Reshaping a minibinder's interface with a Brachybacterium oxidoreductase

The surface that the binder covered on its target, an oxidoreductase from Brachybacterium, was built mostly from helices, with a few loop residues alongside. It combined aromatic and aliphatic side chains with charged and small polar ones. The binder was a 93-residue miniprotein that met this surface with its first two helices. All structures and outcomes described here were computed, and none was checked by experiment.

The target sequence, which may represent a single domain of the enzyme, was: MSTLYEDVGGYDGMLRLAAAWHERALADPVVAHAFSHGFRADHTERLAAYLTESIGGPPWYSESCGTESDVARLHGGNGPHEEMDRRGIGCFDAAIRDIDLDPQSYPGSRLHALWSAGTERFAQHSDGVEDIPDGLEIPRFDDDRRDAG

The starting binder sequence was: SSDDEVDANLKEVLEVERRIEQKQKDFESQMRLHRKLVKVAKDDVKADPGDEELQAELEEAAEKKDQAWLRFIKRFLELSAELAEAKKKLAES

Backbone model:
């Protein structure tokens, strides 16, 4: 039985997803504002590593890039941005389709859940980042069908 | 014979898989060292936050770690493309 990570195409698949998401986000006039300060040259590779780790692939984000605490701090302290968040989720769902996954399929739905939960989690820090503890682990959205085989 | 071709194509798939696995093991070891060096540099900055030399050393250690990560990803993607091609040849044999 293939793993969720294999079903979404492994790191290569997550890189294609991250690239597709960036393209759609930059094309959306509300979501594009999130990139008004620019982004790292390797943002796509880092996002792919984060997605990879979160869905049960190798822990390359934590080994090479940072912790969940770092990600939360990057997204916090910017005030409420509910419309941007909602459109960002829409962009991500469209990007899932761009890589030939159905967001209603099990693999696509786990990716959607990952993104939606992350969006909500980071929005909790809209007023500030001072209370984020160090060393948070990337939440896992790997296969939850453990005994359903 | 076609059996010899299938055997050769399977051996190529397995060899590329072995290279990928070995590359990942090598990366894991290299990254453990990079993480240690960044940790030491962070601790040094924390002990003397106004020291510009220590801050520069932290930035350099972090940059070296970032470069190792990107070199690994580049090589991993190259090997993944080789694996996909080898698997295609096997499936067509």
């Amino acid at each position: 039985m293939s793993t969720l990570y294999e079903d979404v195409g492994g790191y290569d698949g997550m890189l294609r997803l991250a690239a597709a998401w960036h393209e759609r986000a930059l094309a959306d006039p509300v979501v594009a504002h999130a990139f008004s300060h620019g982004f790292r040259a390797d943002h796509t590779e880092r996002l792919a590593a984060y997605l990879t780790e979160s869905i049960g692939g190798p822990p390359w984000y934590s080994e090479s890039c940072g912790t969940e605490s770092d990600v939360a701090r990057l997204h916090g302290g910017n005030g409420p941005h509910e419309e941007m968040d909602r459109r960002g989720i829409g962009c991500f769902d469209a990007a899932i389709r761009d890589i030939d996954l159905d967001p209603q399929s099990y693999p696509g739905s786990r990716l959607h859940a990952l993104w939606s939960a992350g969006t909500e989690r980071f929005a909790q820090h809209s007023d500030g980042v001072e209370d984020i503890p160090d060393g948070l682990e990337i939440p896992r959205f790997d296969d939850d069908r453990r005994d359903a085989g | 014979s076609s059996d010899d071709e299938v055997d050769a194509n399977l051996k190529e798939v397995l060899e590329v898989e072995r290279r990928i696995e070995q590359k990942q093991k090598d990366f894991e070891s290299q990254m453990r060292l990079h993480r240690k060096l960044v940790k030491v540099a962070k601790d040094d900055v924390k002990a003397d936050p106004g020291d510009e030399e220590l801050q520069a050393e932290l930035e350099e250690a972090a940059e070296k770690k970032d470069q190792a990560w990107l070199r690994f990803i580049k090589r991993f993607l190259e090997l993944s493309a080789e694996l996909a091609e080898a698997k295609k040849k096997l499936a067509e044999s």

At the outset, helix 2 of the binder presented a hydrophobic stripe of W69, L70, F72, I73, F76 and L77, much of it facing target Y11 and W60. Binder D66 paired with target R40, while helix 1 lay beside target E63 and S64. Each step made one change to the running best, which was initially the starting design.

Step 1, F72H, was predicted to bind far more weakly. Binder F72 had rested against target W60, and with histidine in its place the complex could not be modelled reliably. Histidine is smaller and more polar than phenylalanine, so it was probably a poorer partner for the broad indole ring. The change was discarded.

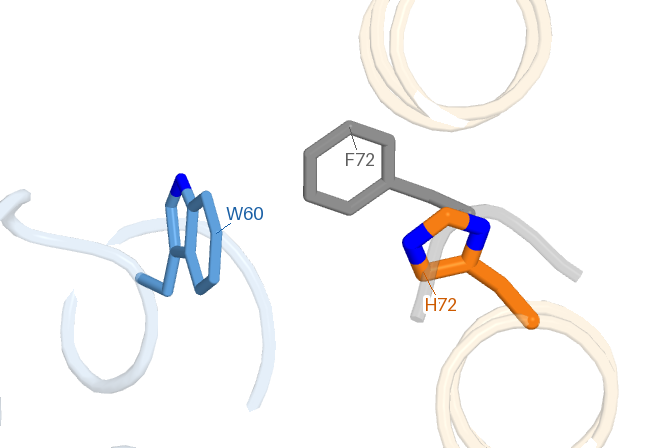
Binder change F72H beside target W60, with the old side chain in gray, the new one in orange and the target residue in blue. Here and below, any dashes link polar atoms that lie close in one sampled model; the discussion ignores those that don't recur across predictions.

In step 2, Q24N diminished predicted binding. Binder Q24, on helix 1, only grazed target W60, and asparagine did the same. The change kept the amide and shortened the side chain by one methylene group, but the contacts offered no clear reason for the loss. Glutamine stayed.

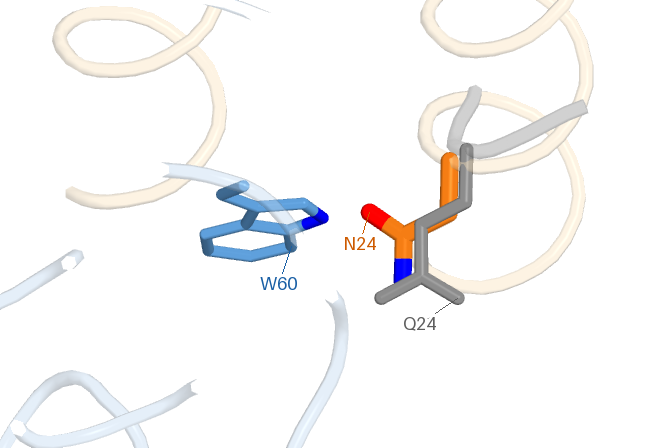
Binder change Q24N, shown with target W60.

Step 3 introduced F76M, and the variant was predicted to bind much worse. Binder F76 had lain against both Y11 and W60 of the target, whereas the methionine variant had no dependable placement. Methionine is hydrophobic but flexible, which suggested that the site depended on the shape of a flat, rigid ring as well as on nonpolar character. F76 was retained.

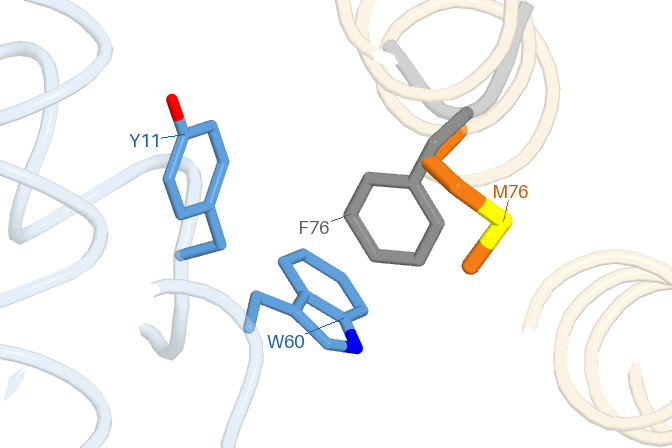
Binder change F76M, shown with target Y11 and W60.

With E28S in step 4, the binder was predicted to bind more tightly. Binder E28 had held its negative charge close to that of target E63. Serine removed the charge and formed a hydrogen bond to E63, so a likely repulsion gave way to a compatible polar contact. This variant became the running best, and S28 was carried forward.

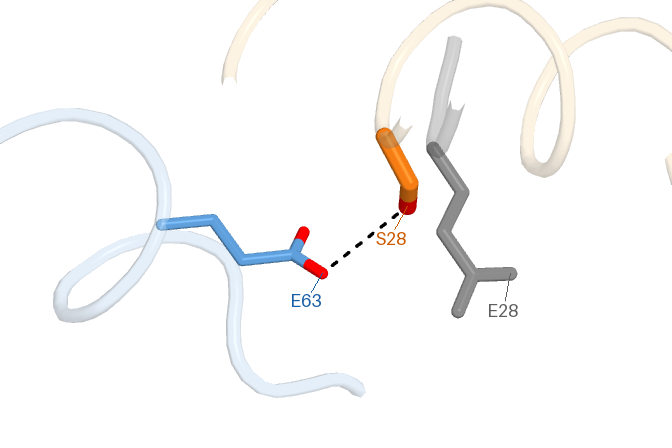
Binder change E28S next to target E63.

Step 5 tried F72H again, now alongside S28, and predicted binding fell sharply. This time the model placed the histidine against target W60, where the phenylalanine had been. Merely touching W60 was apparently insufficient, perhaps because burying histidine's polar nitrogens carries a cost that a phenyl ring avoids. The running best kept F72.

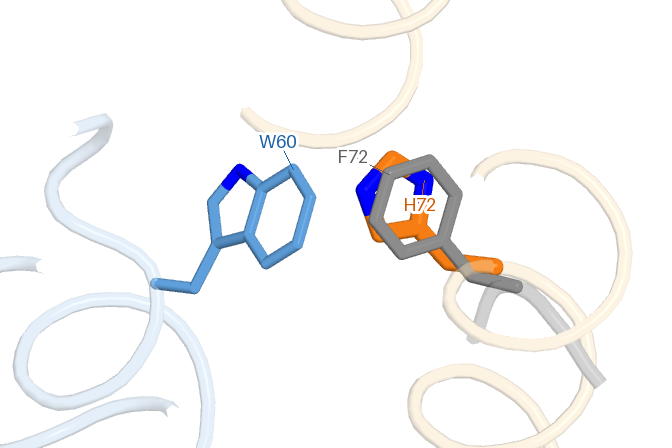
Binder change F72H in the design carrying S28, shown with target W60.

Step 6, S28A, left predicted binding essentially unchanged. Alanine could not make serine's hydrogen bond and only brushed target E63. Since losing that bond cost so little, the gain in step 4 had probably come mainly from removing the glutamate's charge. Alanine offered no advantage, and S28 remained.

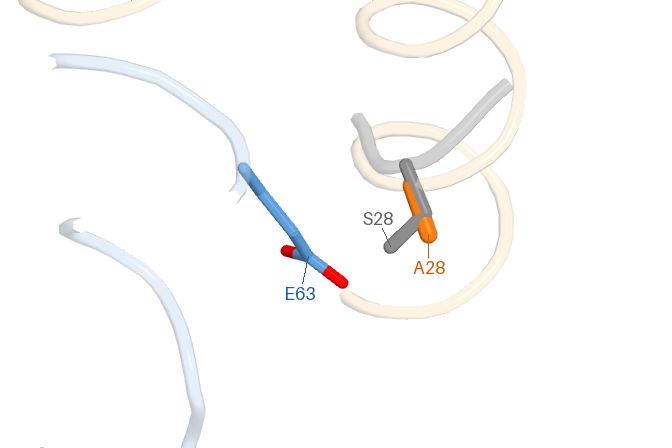
Binder change S28A next to target E63.

In step 7, L77F was predicted to weaken binding greatly. In the running best, binder L77 sat against target Y11 and L15, but the phenylalanine variant yielded no trustworthy complex. Both side chains are hydrophobic, so the likelier difficulty was fitting a larger, flat ring where a branched aliphatic group had been. Leucine was kept.

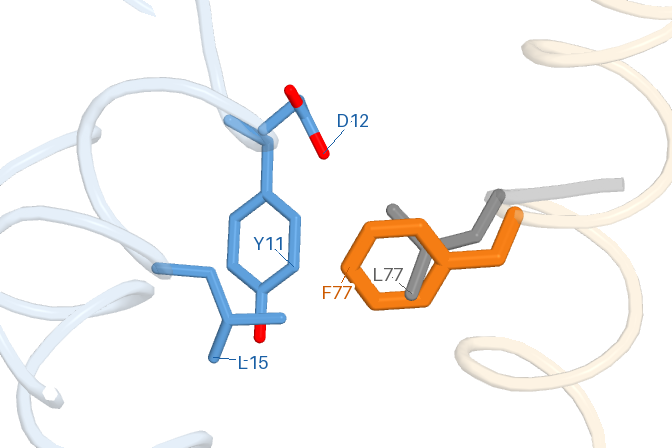
Binder change L77F among target Y11, D12 and L15.

Step 8 made the change F72Y, which was predicted to bind far worse. Where binder F72 had contacted target W60, tyrosine left the binding arrangement uncertain. It differs from phenylalanine only by a hydroxyl group, which may have lacked room or a hydrogen-bonding partner. Together with the histidine results, this pointed to a preference for a wholly nonpolar ring, and F72 stayed.

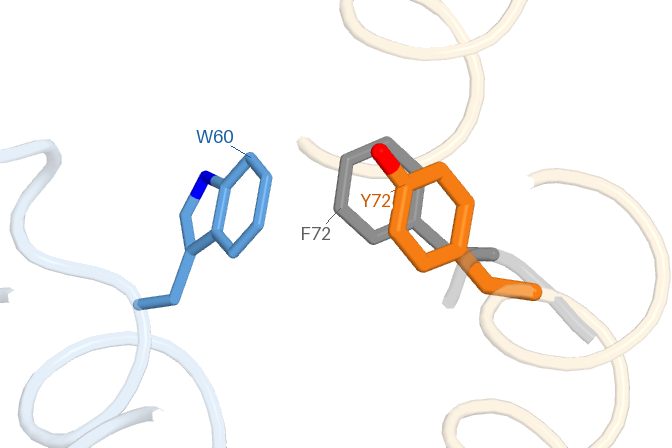
Binder change F72Y, shown with target W60.

M31Y, in step 9, greatly diminished predicted binding. Binder M31 on helix 1 had leaned on target S64, and the tyrosine variant could not be positioned with confidence. A slender methionine can bend to follow a nearby surface, whereas a bulky ring may have been unable to do so. The change was not adopted.

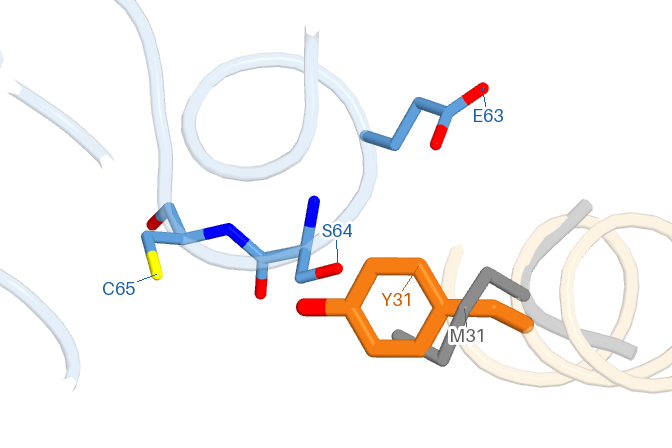
Binder change M31Y, overlaid on the earlier design's pose, with target E63, S64 and C65.

Step 10, F76L, gave a variant predicted to bind much more weakly. Leucine still reached target Y11 and W60, as phenylalanine had, but the neighbouring binder residue I73 lost its contact with W60. The ring at position 76 may therefore have helped to seat the surrounding side chains. Neither aliphatic replacement, methionine or leucine, had matched it, and F76 was retained.

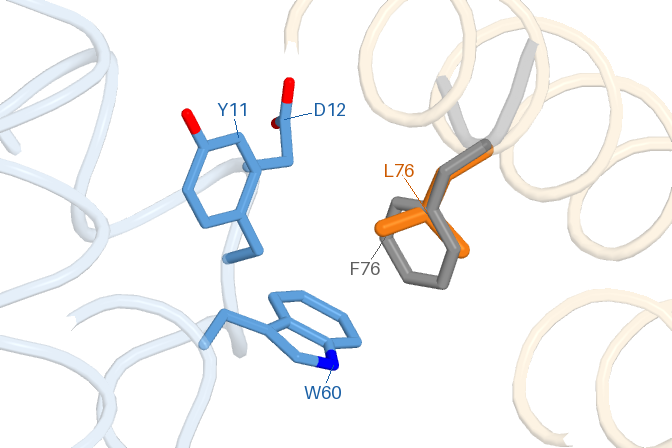
Binder change F76L among target Y11, D12 and W60.

In step 11, I73K was predicted to bind far worse. Binder I73 had nestled against target Y11 and W60 in the middle of the hydrophobic stripe, and no reliable complex emerged with lysine. A plausible cause was the cost of drawing a charged amino group out of water into largely nonpolar surroundings. Isoleucine remained.

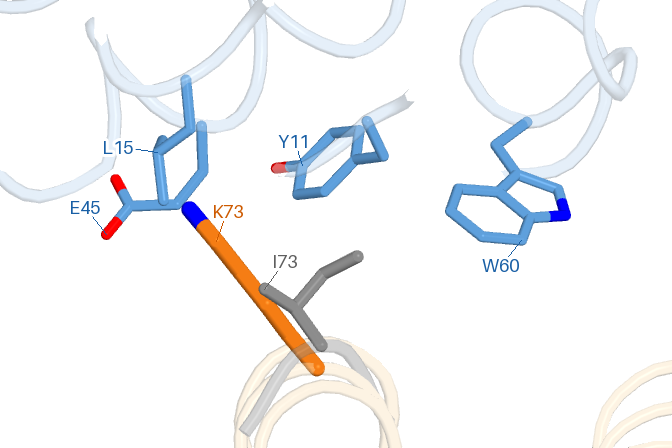
Binder change I73K, overlaid on the earlier design's pose, with target Y11, L15, E45 and W60.

Step 12 brought D66S, which was predicted to diminish binding. Binder D66 had formed a salt bridge with target R40, whereas serine made only glancing contact with target R40 and D42. Binder K65 gained some packing against target S64, but this apparently did not make up for the lost charge pair. The running best was unchanged.

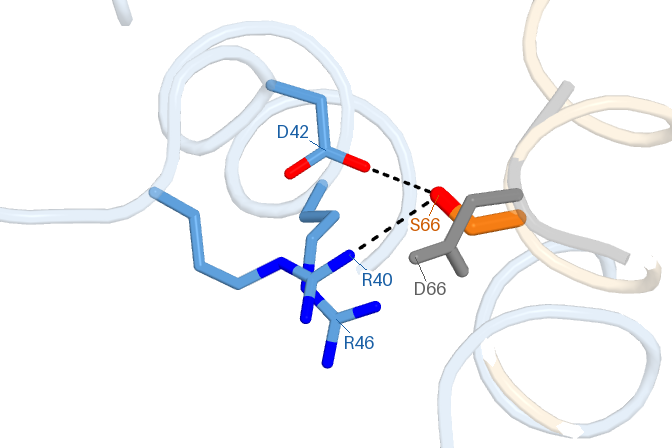
Binder change D66S near target R40, D42 and R46.

With D66Q in step 13, the binder was predicted to bind far more weakly. The neutral amide could not reproduce aspartate's salt bridge to target R40, and the model gave no convincing placement. Serine had also removed the charge, at a smaller cost, so the greater length of glutamine may have added a problem of fit. D66 was kept.

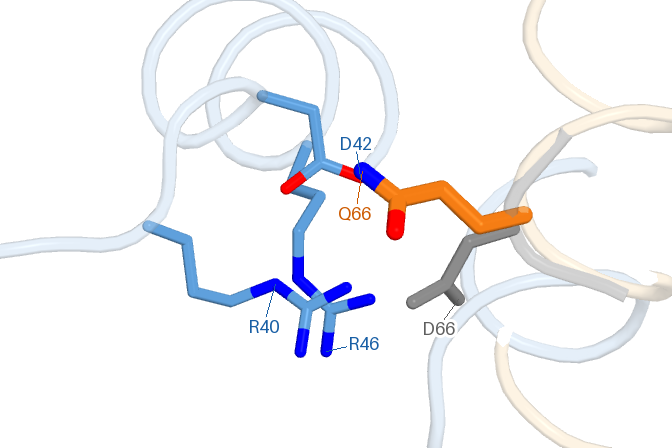
Binder change D66Q near target R40, D42 and R46.

Step 14, W69F, was predicted to boost binding greatly. Binder W69 had contacted target E45, A49, W60, S64 and C65. The smaller phenylalanine gave up W60, kept the others and added target R46. Elsewhere, binder F27 came to rest against W60, and binder D66 gained a salt bridge with R46. The bulky indole may have prevented the two surfaces from settling together, so that trimming it improved contacts on both binder helices. The variant, carrying S28 and F69, became the running best.

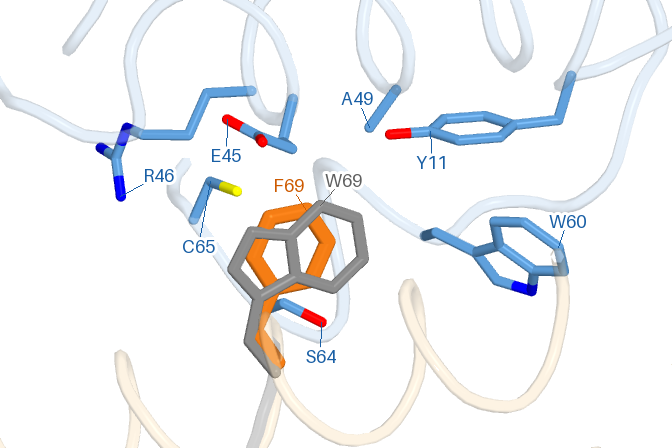
Binder change W69F among target Y11, E45, R46, A49, W60, S64 and C65.

In step 15, F27W was predicted to bind worse. Binder F27 had been lying against target W60, but tryptophan lost that contact and only skimmed target E63 and S64. The larger ring probably could not occupy the same space beside W60. Phenylalanine was retained.

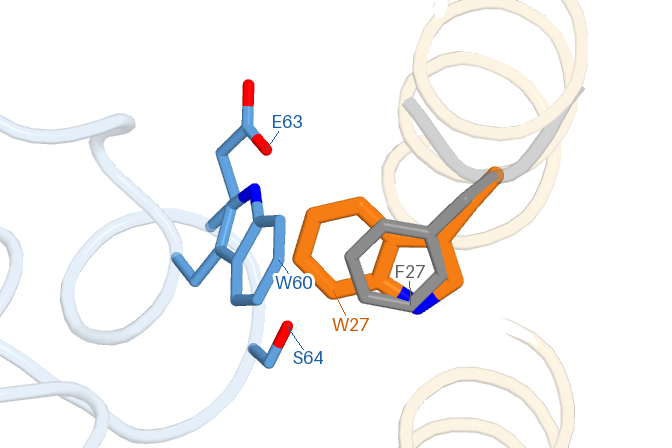
Binder change F27W, shown with target W60, E63 and S64.

The best design overall was E28S/W69F. It was predicted to bind far more tightly than the starting design, and its interface was modelled with confidence.

Its sequence was: SSDDEVDANLKEVLEVERRIEQKQKDFSSQMRLHRKLVKVAKDDVKADPGDEELQAELEEAAEKKDQAFLRFIKRFLELSAELAEAKKKLAES

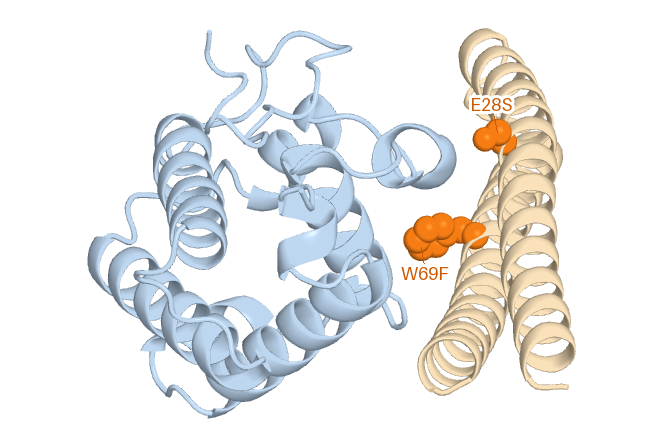
The whole final complex, with the target in pale blue, the binder in pale orange and the side chains changed by E28S/W69F as orange spheres.

Taken together, the predictions favored a binder with a closely fitted nonpolar surface over target Y11 and W60. On helix 2, this meant phenylalanine at binder positions 72 and 76, with the branched aliphatic side chains I73 and L77 beside them. Position 69 was better served by phenylalanine than by tryptophan, as was position 27, through which helix 1 also reached W60. Binder position 24 did better with glutamine than with asparagine, and position 31 with methionine than with tyrosine.

Around this core, the predictions favored aspartate at binder position 66, paired with target R40 and R46, and a small neutral residue, serine or alanine, at position 28 opposite target E63. Binder R35 and K65 hydrogen-bonded to the target backbone at E63 and S64, respectively, and binder L70 lay against target D42 and E45, although these positions were never varied. The features to avoid were a negative charge beside target E63, loss of the charge at binder position 66, polar or charged groups at 72 and 73, aliphatic replacements at 76, and larger rings at 27, 31, 69 and 77.